The site on this pyridoxamine 5'-phosphate oxidase family protein posed a problem of mixed chemistry. A short helix lay beside an exposed strand edge, so a binder had to satisfy backbone groups and cover small nonpolar patches while negotiating closely spaced arginines and carboxylates. All structures and binding effects described here were computed estimates that would need experimental confirmation.

Target sequence: MSVKVELSELGEAMGHHDYAFLVCLGEERPHVLGVRPRLDGDRLLVDRIGSTATRLVGEHRGVTFVFPPREAGDRSLLVDGTVTDIGDGELVVTPEGAVLHRPA

Starting antibody Fv, heavy and light variable domains: VH: EVQLVQSGAEVKKPGASVKVSCKASGYTFTDYAIHWVRQAPGQGLEWIGGIAPINSLLFYRRKFQGRVTMTADTSTSTVYMELSSLRSEDTAVYYCARLVSYDPPEAYWGQGTLVTVSS VL: DVQVTQSPSSLSASVGDRVTITCRSSESLTDDDGKDRLSWYLHKPGKAPQLLIYEASKRASGVPDRFSGSGSGTDFTLTISSLQPEDFATYYCQQDDLLPLTFGQGTKVEIK

Folding the sequences together gives this model.
């Protein structure tokens, strides 16, 4: 079951999590990498992205961040967004929606 | 046969802009990113950035931010790179390239475009 | 930025010589799939760069057997087993593991 997070509260929600996985669309399966995104105004920033992630977002800009819970029983934070540009390996993502999700 | 054909040499004054074209043929234009690399006299190769034509995603080296613009025209299979506020240090041969990043792992380069910036 | 540094900057050699060029990366170039994201190019004045080696050790299509690449992680080598007249050129290593893409400074191979 998911609980919507308003984008205006994204920074506060992210403060309950230590890191995320960035999920990009891949050819046969998703490409997933561990990241520490930063919120800067209304943008999510990810440093040090590699050539594979760059290629995949060049094919489809939609991405998802999955923030695992710190403690068992806590909710994960899922954030969907669209990549807008990449400067020197810094991925810039506009968030479009966020939810808190409890594991099954 | 994959080909990248670039526009001809340009001579510009400091402060001007230059727009170099790169026409692709022999493959599905929107399947591959096009990169720009330059070589100044007596220097090595320097990556500038690139564009993914399918969605116009730009990726660039930060030192060129604010001065470089790239666009893609899918109707003509052509990528453009525009460099503004030219300085003498921007004198170089500019290449467009389809670099090794996809299967099959092949690379194709344009013939190069000499841009000379002089007073 | 990932720096890649070539050695030597230049060398003189004769036809038939074995030539070895090294490239060292400031960070590991091994990607998440276990591939070493290092390429080698040949570049002659007035011509476009030509891909020789990709993924550290794989020879590009149409590239003669005398060219080989080796190494992993941070240390890479291009070897030309028997130098031919058409091999006098500048050689570049290039990494594409992380943006920005970076090239080595080049190694000029000159005829003795």
């Amino acid at each position: 079951m998911s609980v919507k997070v308003e984008l205006s509260e994204l920074g506060e929600a992210m403060g309950h999590h230590d890191y995320a996985f960035l999920v990009c669309l891949g050819e046969e399966r998703p490409h997933v990498l561990g990241v520490r995104p930063r919120l800067d105004g209304d943008r999510l920033l990810v440093d040090r992205i590699g050539s594979t992630a760059t290629r995949l977002v060049g094919e489809h800009r939609g991405v998802t961040f999955v923030f695992p819970p710190r403690e068992a029983g806590d909710r994960s934070l899922l954030v969907d967004g669209t990549v807008t540009d990449i400067g020197d390996g810094e991925l810039v993502v506009t968030p479009e929606g966020a939810v808190l999700h409890r594991p099954a | 046969e994959v080909q990248l054909v670039q526009s001809g040499a340009e001579v510009k004054k400091p402060g001007a802009s230059v727009k170099v074209s790169c026409k692709a043929s022999g493959y599905t234009f929107t399947d591959y990113a096009i990169h720009w690399v330059r070589q100044a006299p007596g220097q090595g190769l320097e990556w500038i950035g690139g564009i993914a034509p399918i969605n116009s995603l730009l990726f660039y080296r930060r030192k060129f931010q604010g001065r470089v613009t790239m666009t893609a025209d899918t109707s003509t299979s052509t990528v453009y790179m525009e460099l503004s506020s030219l300085r003498s240090e921007d004198t170089a041969v500019y290449y467009c390239a389809r670099l090794v990043s996809y299967d099959p792992p092949e690379a194709y380069w344009g013939q190069g475009t000499l841009v000379t910036v002089s007073s | 930025d990932v720096q890649v540094t070539q050695s030597p900057s230049s060398l003189s050699a004769s036809v038939g010589d074995r030539v070895t060029i090294t490239c060292r990366s400031s960070e590991s170039l091994t990607d998440d799939d276990g591939k070493d994201r290092l390429s080698w190019y040949l570049h002659k004045p007035g011509k476009a760069p030509q891909l020789l080696i990709y993924e550290a050790s794989k020879r590009a299509s149409g590239v003669p057997d005398r060219f080989s690449g080796s190494g992993s992680g941070t240390d890479f080598t291009l070897t030309i087993s028997s130098l031919q007249p058409e091999d006098f050129a500048t050689y570049y290593c290039q990494q594409d593991d992380l943006l920005p893409l970076t090239f080595g400074q080049g190694t000029k191979v000159e005829i003795k």

Numbering ran sequentially along each chain, not by an antibody scheme. In the starting model, heavy-chain CDR-H2 covered the end of the target helix around G58 and continued into backbone pairing with target I86 and D88. Light-chain CDR-L3 lay against target R48, S51 and T54. This Fv was the first working design.

In trial 1, the model suggested that heavy-chain N55M with light-chain R37E greatly loosened binding. The asparagine had hydrogen-bonded to the backbone of target V57 and G58, while the arginine only grazed target S51. Methionine could not supply those side-chain bonds, a plausible cost, but the variant had no reliable placement and neither replacement could be blamed alone.

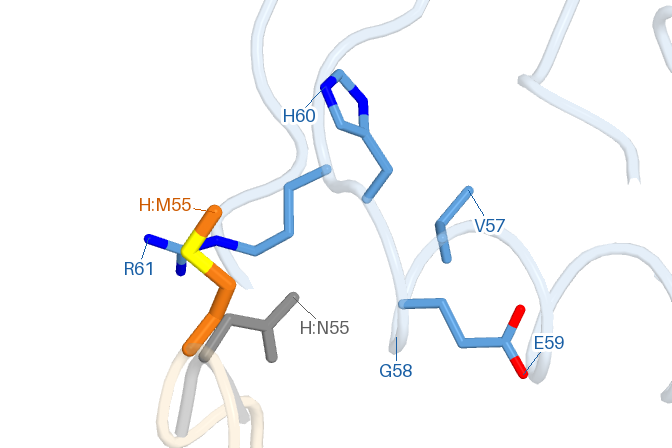
Heavy-chain N55M beside target V57 to R61, with the old side chain gray, the new one orange and target residues blue. Dashes in these pictures mark polar contacts in a single prediction; some don't hold up in repeat predictions, and the text doesn't count them.

Trial 2 modeled heavy-chain Y102K with light-chain L99Q, and the pair appeared to enhance binding. The tyrosine had rested on target R55, where lysine now brought a like charge. The light-chain position traded contact with target T54 for D88, perhaps a suitable neighbor for a polar amide. Light-chain D33 gained a hydrogen bond to target T52, and light-chain D96 lost one to target S51. These contacts did not clearly explain the gain. Both replacements entered the working design.

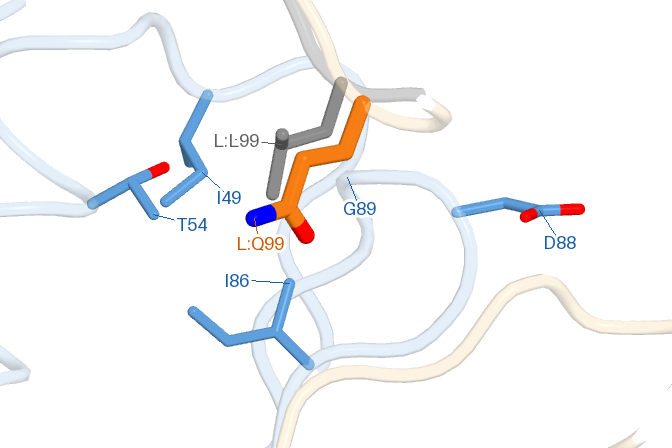
Light-chain L99Q among target I49, T54, I86, D88 and G89.

Trial 3 set heavy-chain K102R against the working design, and predicted binding was indistinguishable. Arginine formed a salt bridge with target E59 but remained near the positive target R55, and light-chain contacts with target H31 and T52 disappeared. Gains and losses may have canceled, and lysine stayed.

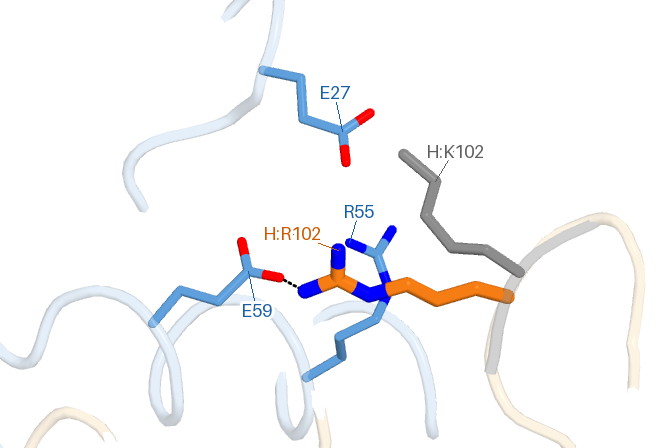
Heavy-chain K102R with target E27, R55 and E59.

In trial 4, heavy-chain N55W with light-chain D32T was predicted to loosen binding severely. The asparagine had bonded to the backbone at the target's helix end, and the aspartate to target H31. No dependable complex emerged afterward. An indole may have been too large for that spot, although the light-chain replacement could also have contributed.

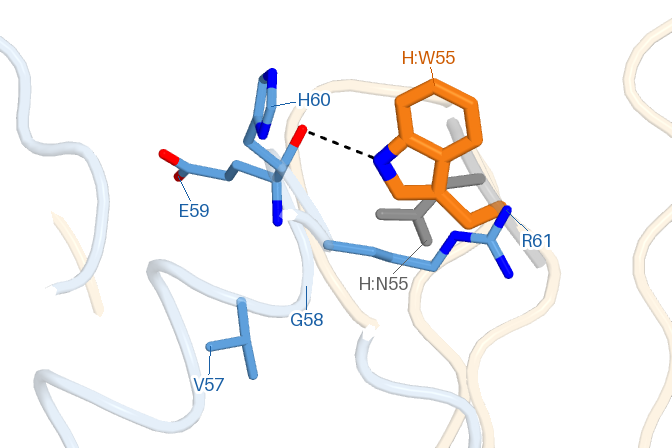
Heavy-chain N55W beside target V57 to R61.

Trial 5 modeled heavy-chain I54K, which appeared to enhance binding. Both side chains lay against target E59, but lysine probably suited that acidic neighbor better, even without a defined salt bridge. Heavy-chain N55 and L57 also settled onto target G58, while light-chain contacts with target H31 and T52 dropped away. The lysine was carried forward.

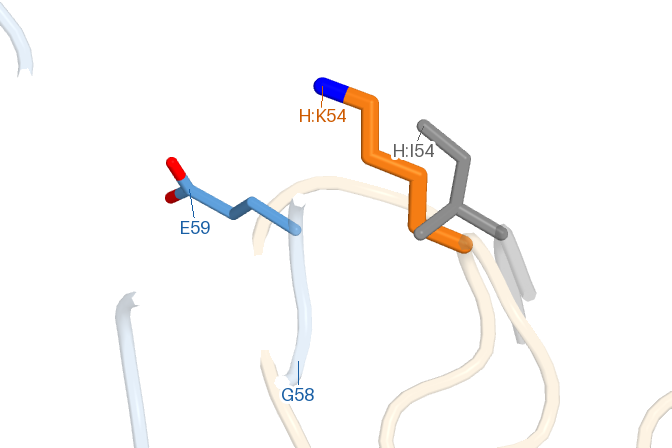
Heavy-chain I54K next to target G58 and E59.

Trial 6 compared heavy-chain N55F with the working design, and its computed binding was inferior. The ring lay against target E59 and R61 but could not replace the amide's hydrogen bonds to the backbone of target V57 and G58. Heavy-chain L57 also lost contact with target R61. Nonpolar bulk seemed a poor exchange for backbone recognition.

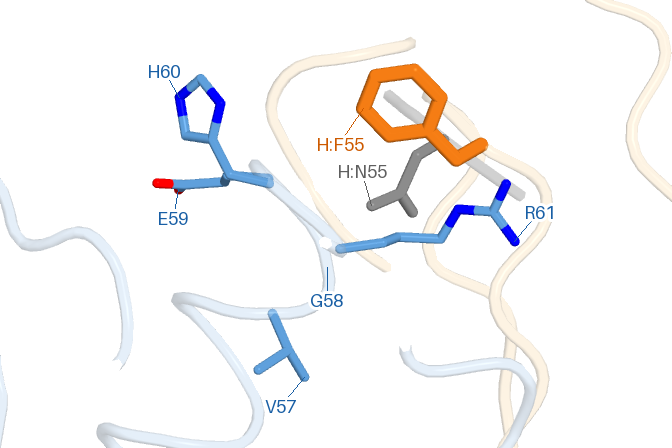
Heavy-chain N55F beside target V57 to R61.

In trial 7, the modeled complex suggested that light-chain L98E greatly loosened binding. Leucine had packed against target R48, and glutamate formed a salt bridge with it instead. Arginine offers a hydrocarbon stem as well as a charge, and covering it may have been worth more than an ion pair that required stripping water from a carboxylate.

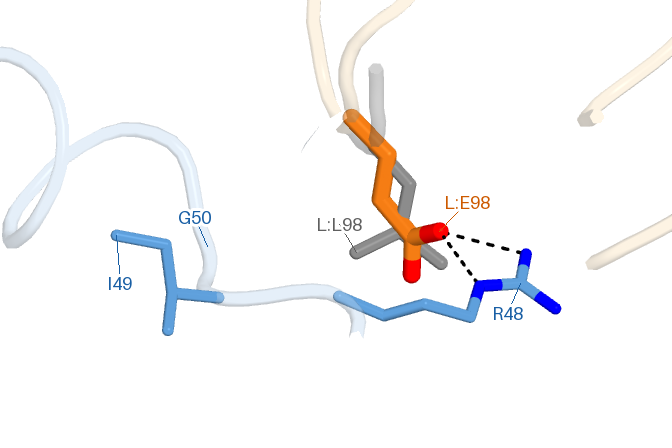
Light-chain L98E with target R48, I49 and G50.

Trial 8 modeled heavy-chain F59K, which appeared to impair binding severely. Phenylalanine had covered target I86, beside the backbone pairing between the two proteins. The variant could not be placed reliably, but a likely cost was putting a flexible, charged side chain over a nonpolar patch.

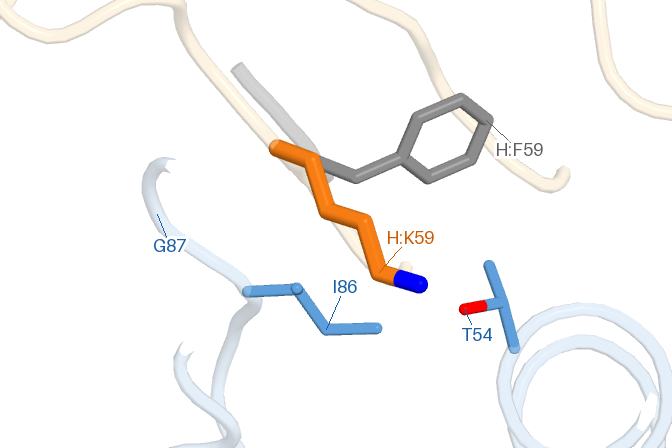
Heavy-chain F59K laid onto the earlier design's pose, with target T54, I86 and G87.

Trial 9 set heavy-chain N55T with light-chain D97L against the working design, and predicted binding was superior. Threonine gave up the bond to target V57, kept those to target G58 and R61, and added packing against target E59. The aspartate had only brushed target G50 and S51, whereas leucine made a backbone-to-backbone bond with S51. A compact hydrogen-bonding side chain and a better-seated loop could each have helped, and both replacements were kept.

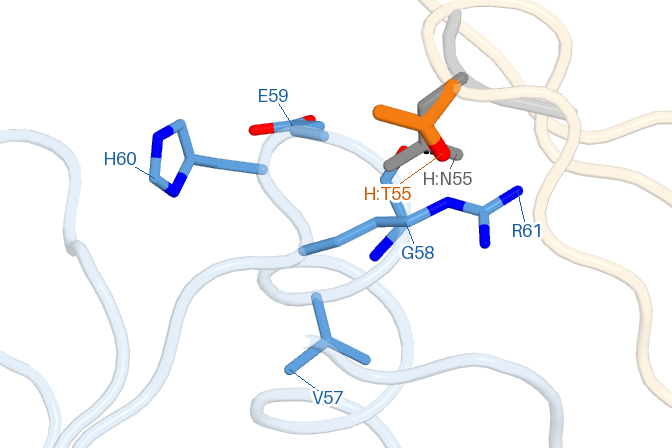
Heavy-chain N55T beside target V57 to R61.

In trial 10, the model suggested that heavy-chain L58D with light-chain L98V loosened binding. The aspartate lost leucine's backbone pairing with target I86 and put a negative charge near target D85. The shorter valine only skimmed target R48, where leucine had packed. Charge repulsion, lost packing or both could have accounted for the decline.

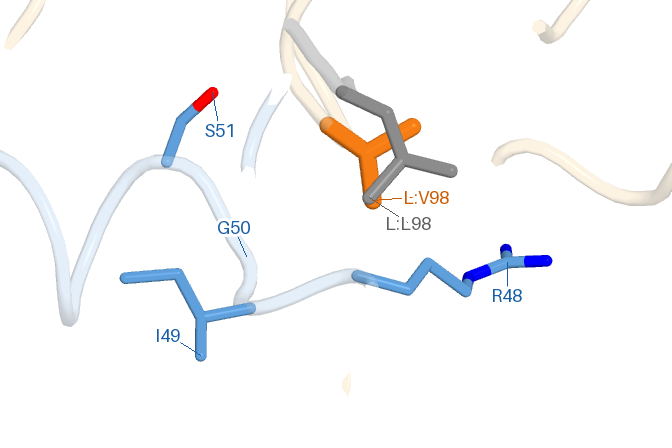
Light-chain L98V with target R48 to S51.

Trial 11 modeled heavy-chain S56Y with light-chain E27Q, and the pair appeared to impair binding. Serine's backbone had hydrogen-bonded to target R61, which tyrosine hardly reached. Neutral glutamine meanwhile gave up the salt bridge to target R48. Each replacement removed a polar interaction with an arginine, so their costs could not be separated.

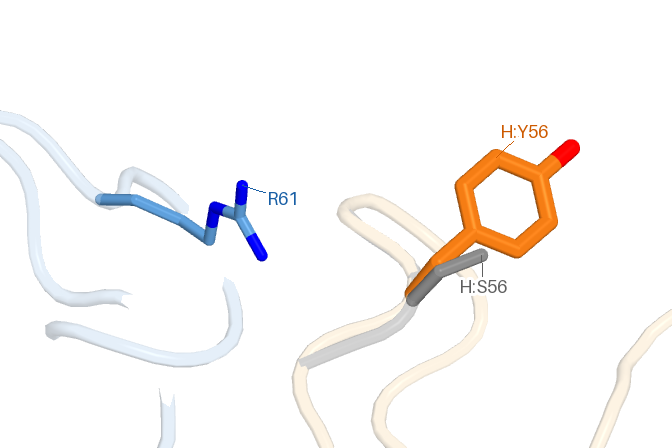
Heavy-chain S56Y near target R61.

Trial 12 compared heavy-chain L58I plus light-chain P100L with the working design, and computed binding was inferior. The backbone pairing with target I86 and the packing against target D88 both survived. Heavy-chain S56 lost its bond to target R61, but new contacts appeared, including a heavy-chain salt bridge to target D88. The contacts left the result unexplained, though losing proline's rigidity may have mattered.

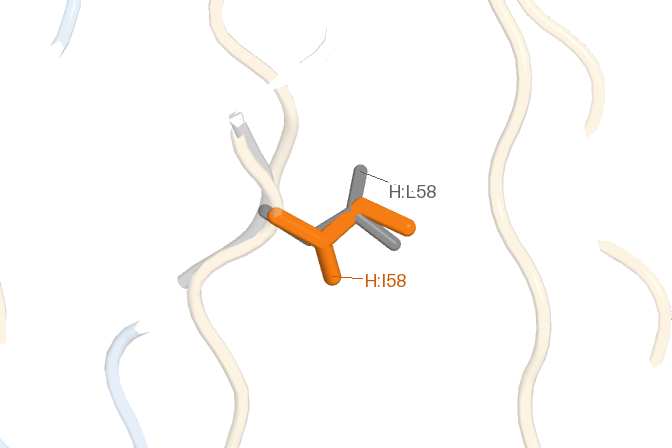
Heavy-chain L58I, with no target residue close enough to be drawn.

In trial 13, heavy-chain S56G with light-chain Q99D was predicted to loosen binding. Glycine lost the backbone bond to target R61, possibly because the loop became more mobile. Aspartate, like the glutamine before it, made only glancing contacts, but it brought a negative charge toward target D88. New packing between heavy-chain F59 and target T54 evidently did not compensate.

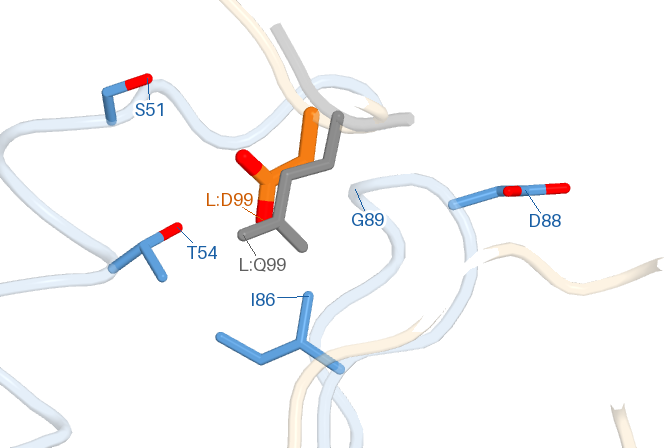
Light-chain Q99D among target S51, T54, I86, D88 and G89.

Trial 14 modeled heavy-chain T55Y with light-chain L98M, which together appeared to impair binding greatly. Tyrosine lost threonine's bonds to target G58 and R61, and heavy-chain S56 and L57 also let go of that arginine. Methionine preserved packing against target R48 and extended it to I49. The contacts pointed toward the tyrosine, although this trial did not isolate it.

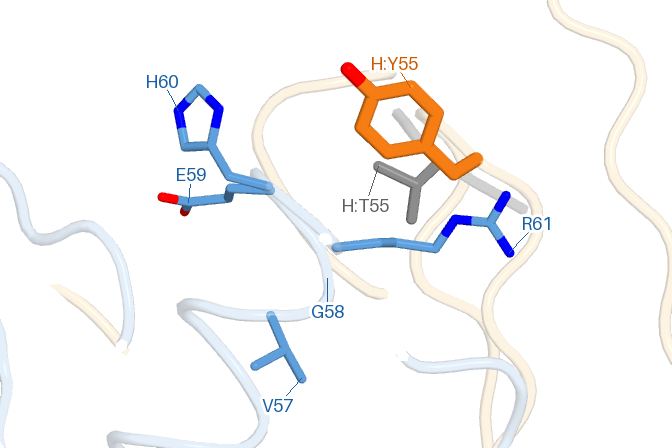
Heavy-chain T55Y beside target V57 to R61.

Trial 15 set heavy-chain K54I and T55Y against the working design, and predicted binding was far inferior. The restored isoleucine scarcely touched target E59, where lysine had packed. Tyrosine again lacked the bond to target G58, and its neighbors again lost their hold on target R61. The repetition suggested that a ring here disturbed the adjoining loop.

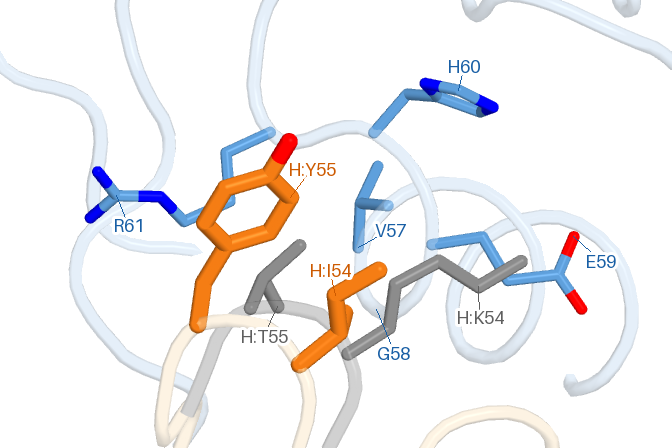
Heavy-chain T55Y and K54I beside target V57 to R61.

In trial 16, the modeled complex suggested that heavy-chain S101D with light-chain R37K did not appreciably change binding. Aspartate turned a marginal contact with target R55 into packing and a salt bridge, while lysine, like arginine, only grazed target S51. The ion pair may have just repaid its desolvation cost. Neither replacement was kept.

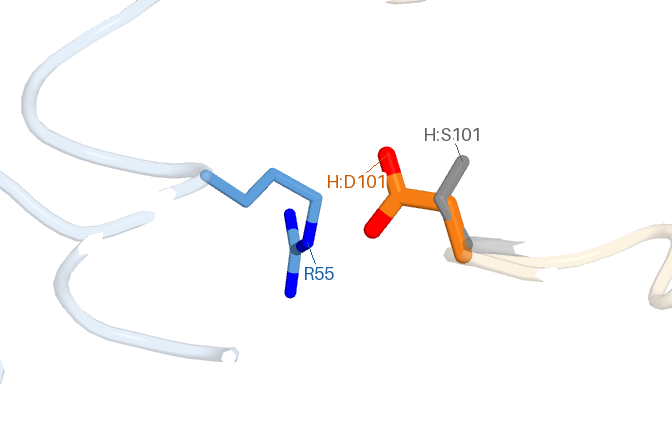
Heavy-chain S101D next to target R55.

Trial 17 modeled heavy-chain S101D with light-chain L97F, and binding appeared essentially unaffected. The salt bridge to target R55 formed again, while phenylalanine lost leucine's backbone bond to target S51 and found little to rest on. The effects may have been small or offsetting, and the working design stood.

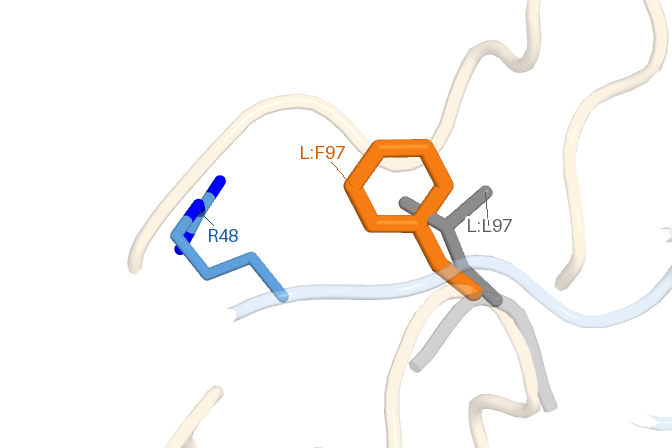
Light-chain L97F near target R48.

Trial 18 compared heavy-chain T55F with the working design, and computed binding was far inferior. Phenylalanine still touched target E59 and R61, but the hydrogen bonds to target G58 and R61 were gone. Heavy-chain S56 lost its bond to that arginine, and heavy-chain L57 came away from target R61 and V83. With no accompanying replacement, the ring alone was enough to disrupt this part of the model.

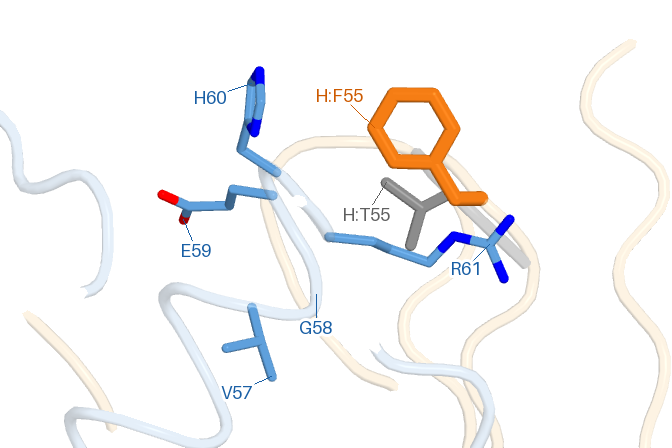
Heavy-chain T55F beside target V57 to R61.

The best design overall came from trial 9 and carried heavy-chain I54K, N55T and Y102K with light-chain D97L and L99Q. It was predicted to bind far better than the starting Fv, and its interface was modeled with confidence. In that final model, heavy-chain K102 packed against target R55 and formed a salt bridge with target E59.

Final sequence: VH: EVQLVQSGAEVKKPGASVKVSCKASGYTFTDYAIHWVRQAPGQGLEWIGGIAPKTSLLFYRRKFQGRVTMTADTSTSTVYMELSSLRSEDTAVYYCARLVSKDPPEAYWGQGTLVTVSS VL: DVQVTQSPSSLSASVGDRVTITCRSSESLTDDDGKDRLSWYLHKPGKAPQLLIYEASKRASGVPDRFSGSGSGTDFTLTISSLQPEDFATYYCQQDLLQPLTFGQGTKVEIK

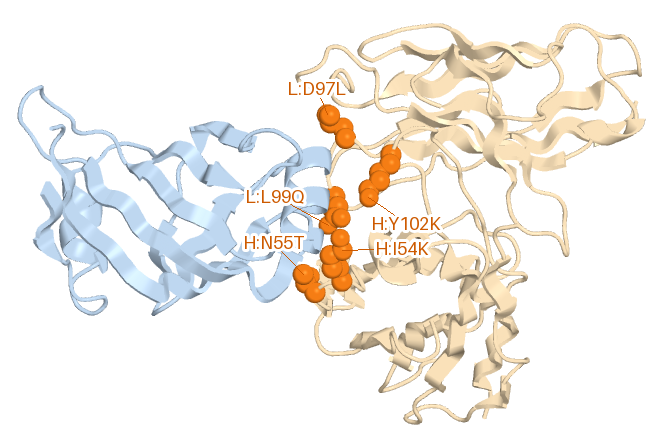
The whole final complex, with the target pale blue, the binder pale orange and side chains that differ from the start as orange spheres.

The predictions favored a binder that held both the helix end and the strand edge through the target's backbone. At heavy-chain 55, that meant a small side chain able to hydrogen-bond to target G58, either threonine or asparagine, flanked by lysine at 54 against target E59 and serine at 56 beside target R61. Heavy-chain L57 spanned helix and strand, heavy-chain L58 and Y60 supplied the backbone pairing, and the nonpolar ring of heavy-chain F59 covered target I86. Lysine and arginine served equally at heavy-chain 102. Target R48 was best met by light-chain L98 for packing, with light-chain E27 supplying the countercharge. Support for heavy-chain S56 and L58 and for light-chain E27, L97, Q99 and P100 came only from paired replacements and was less certain.

The models argued against bulky side chains at heavy-chain 55, lysine in place of heavy-chain F59, glutamate at light-chain 98 and, more tentatively, new carboxylates near target D85 or D88. An added salt bridge never sufficed to improve predicted binding, so the favored course was to preserve backbone hydrogen bonds and close nonpolar packing first, and to add complementary charge only where it left them intact.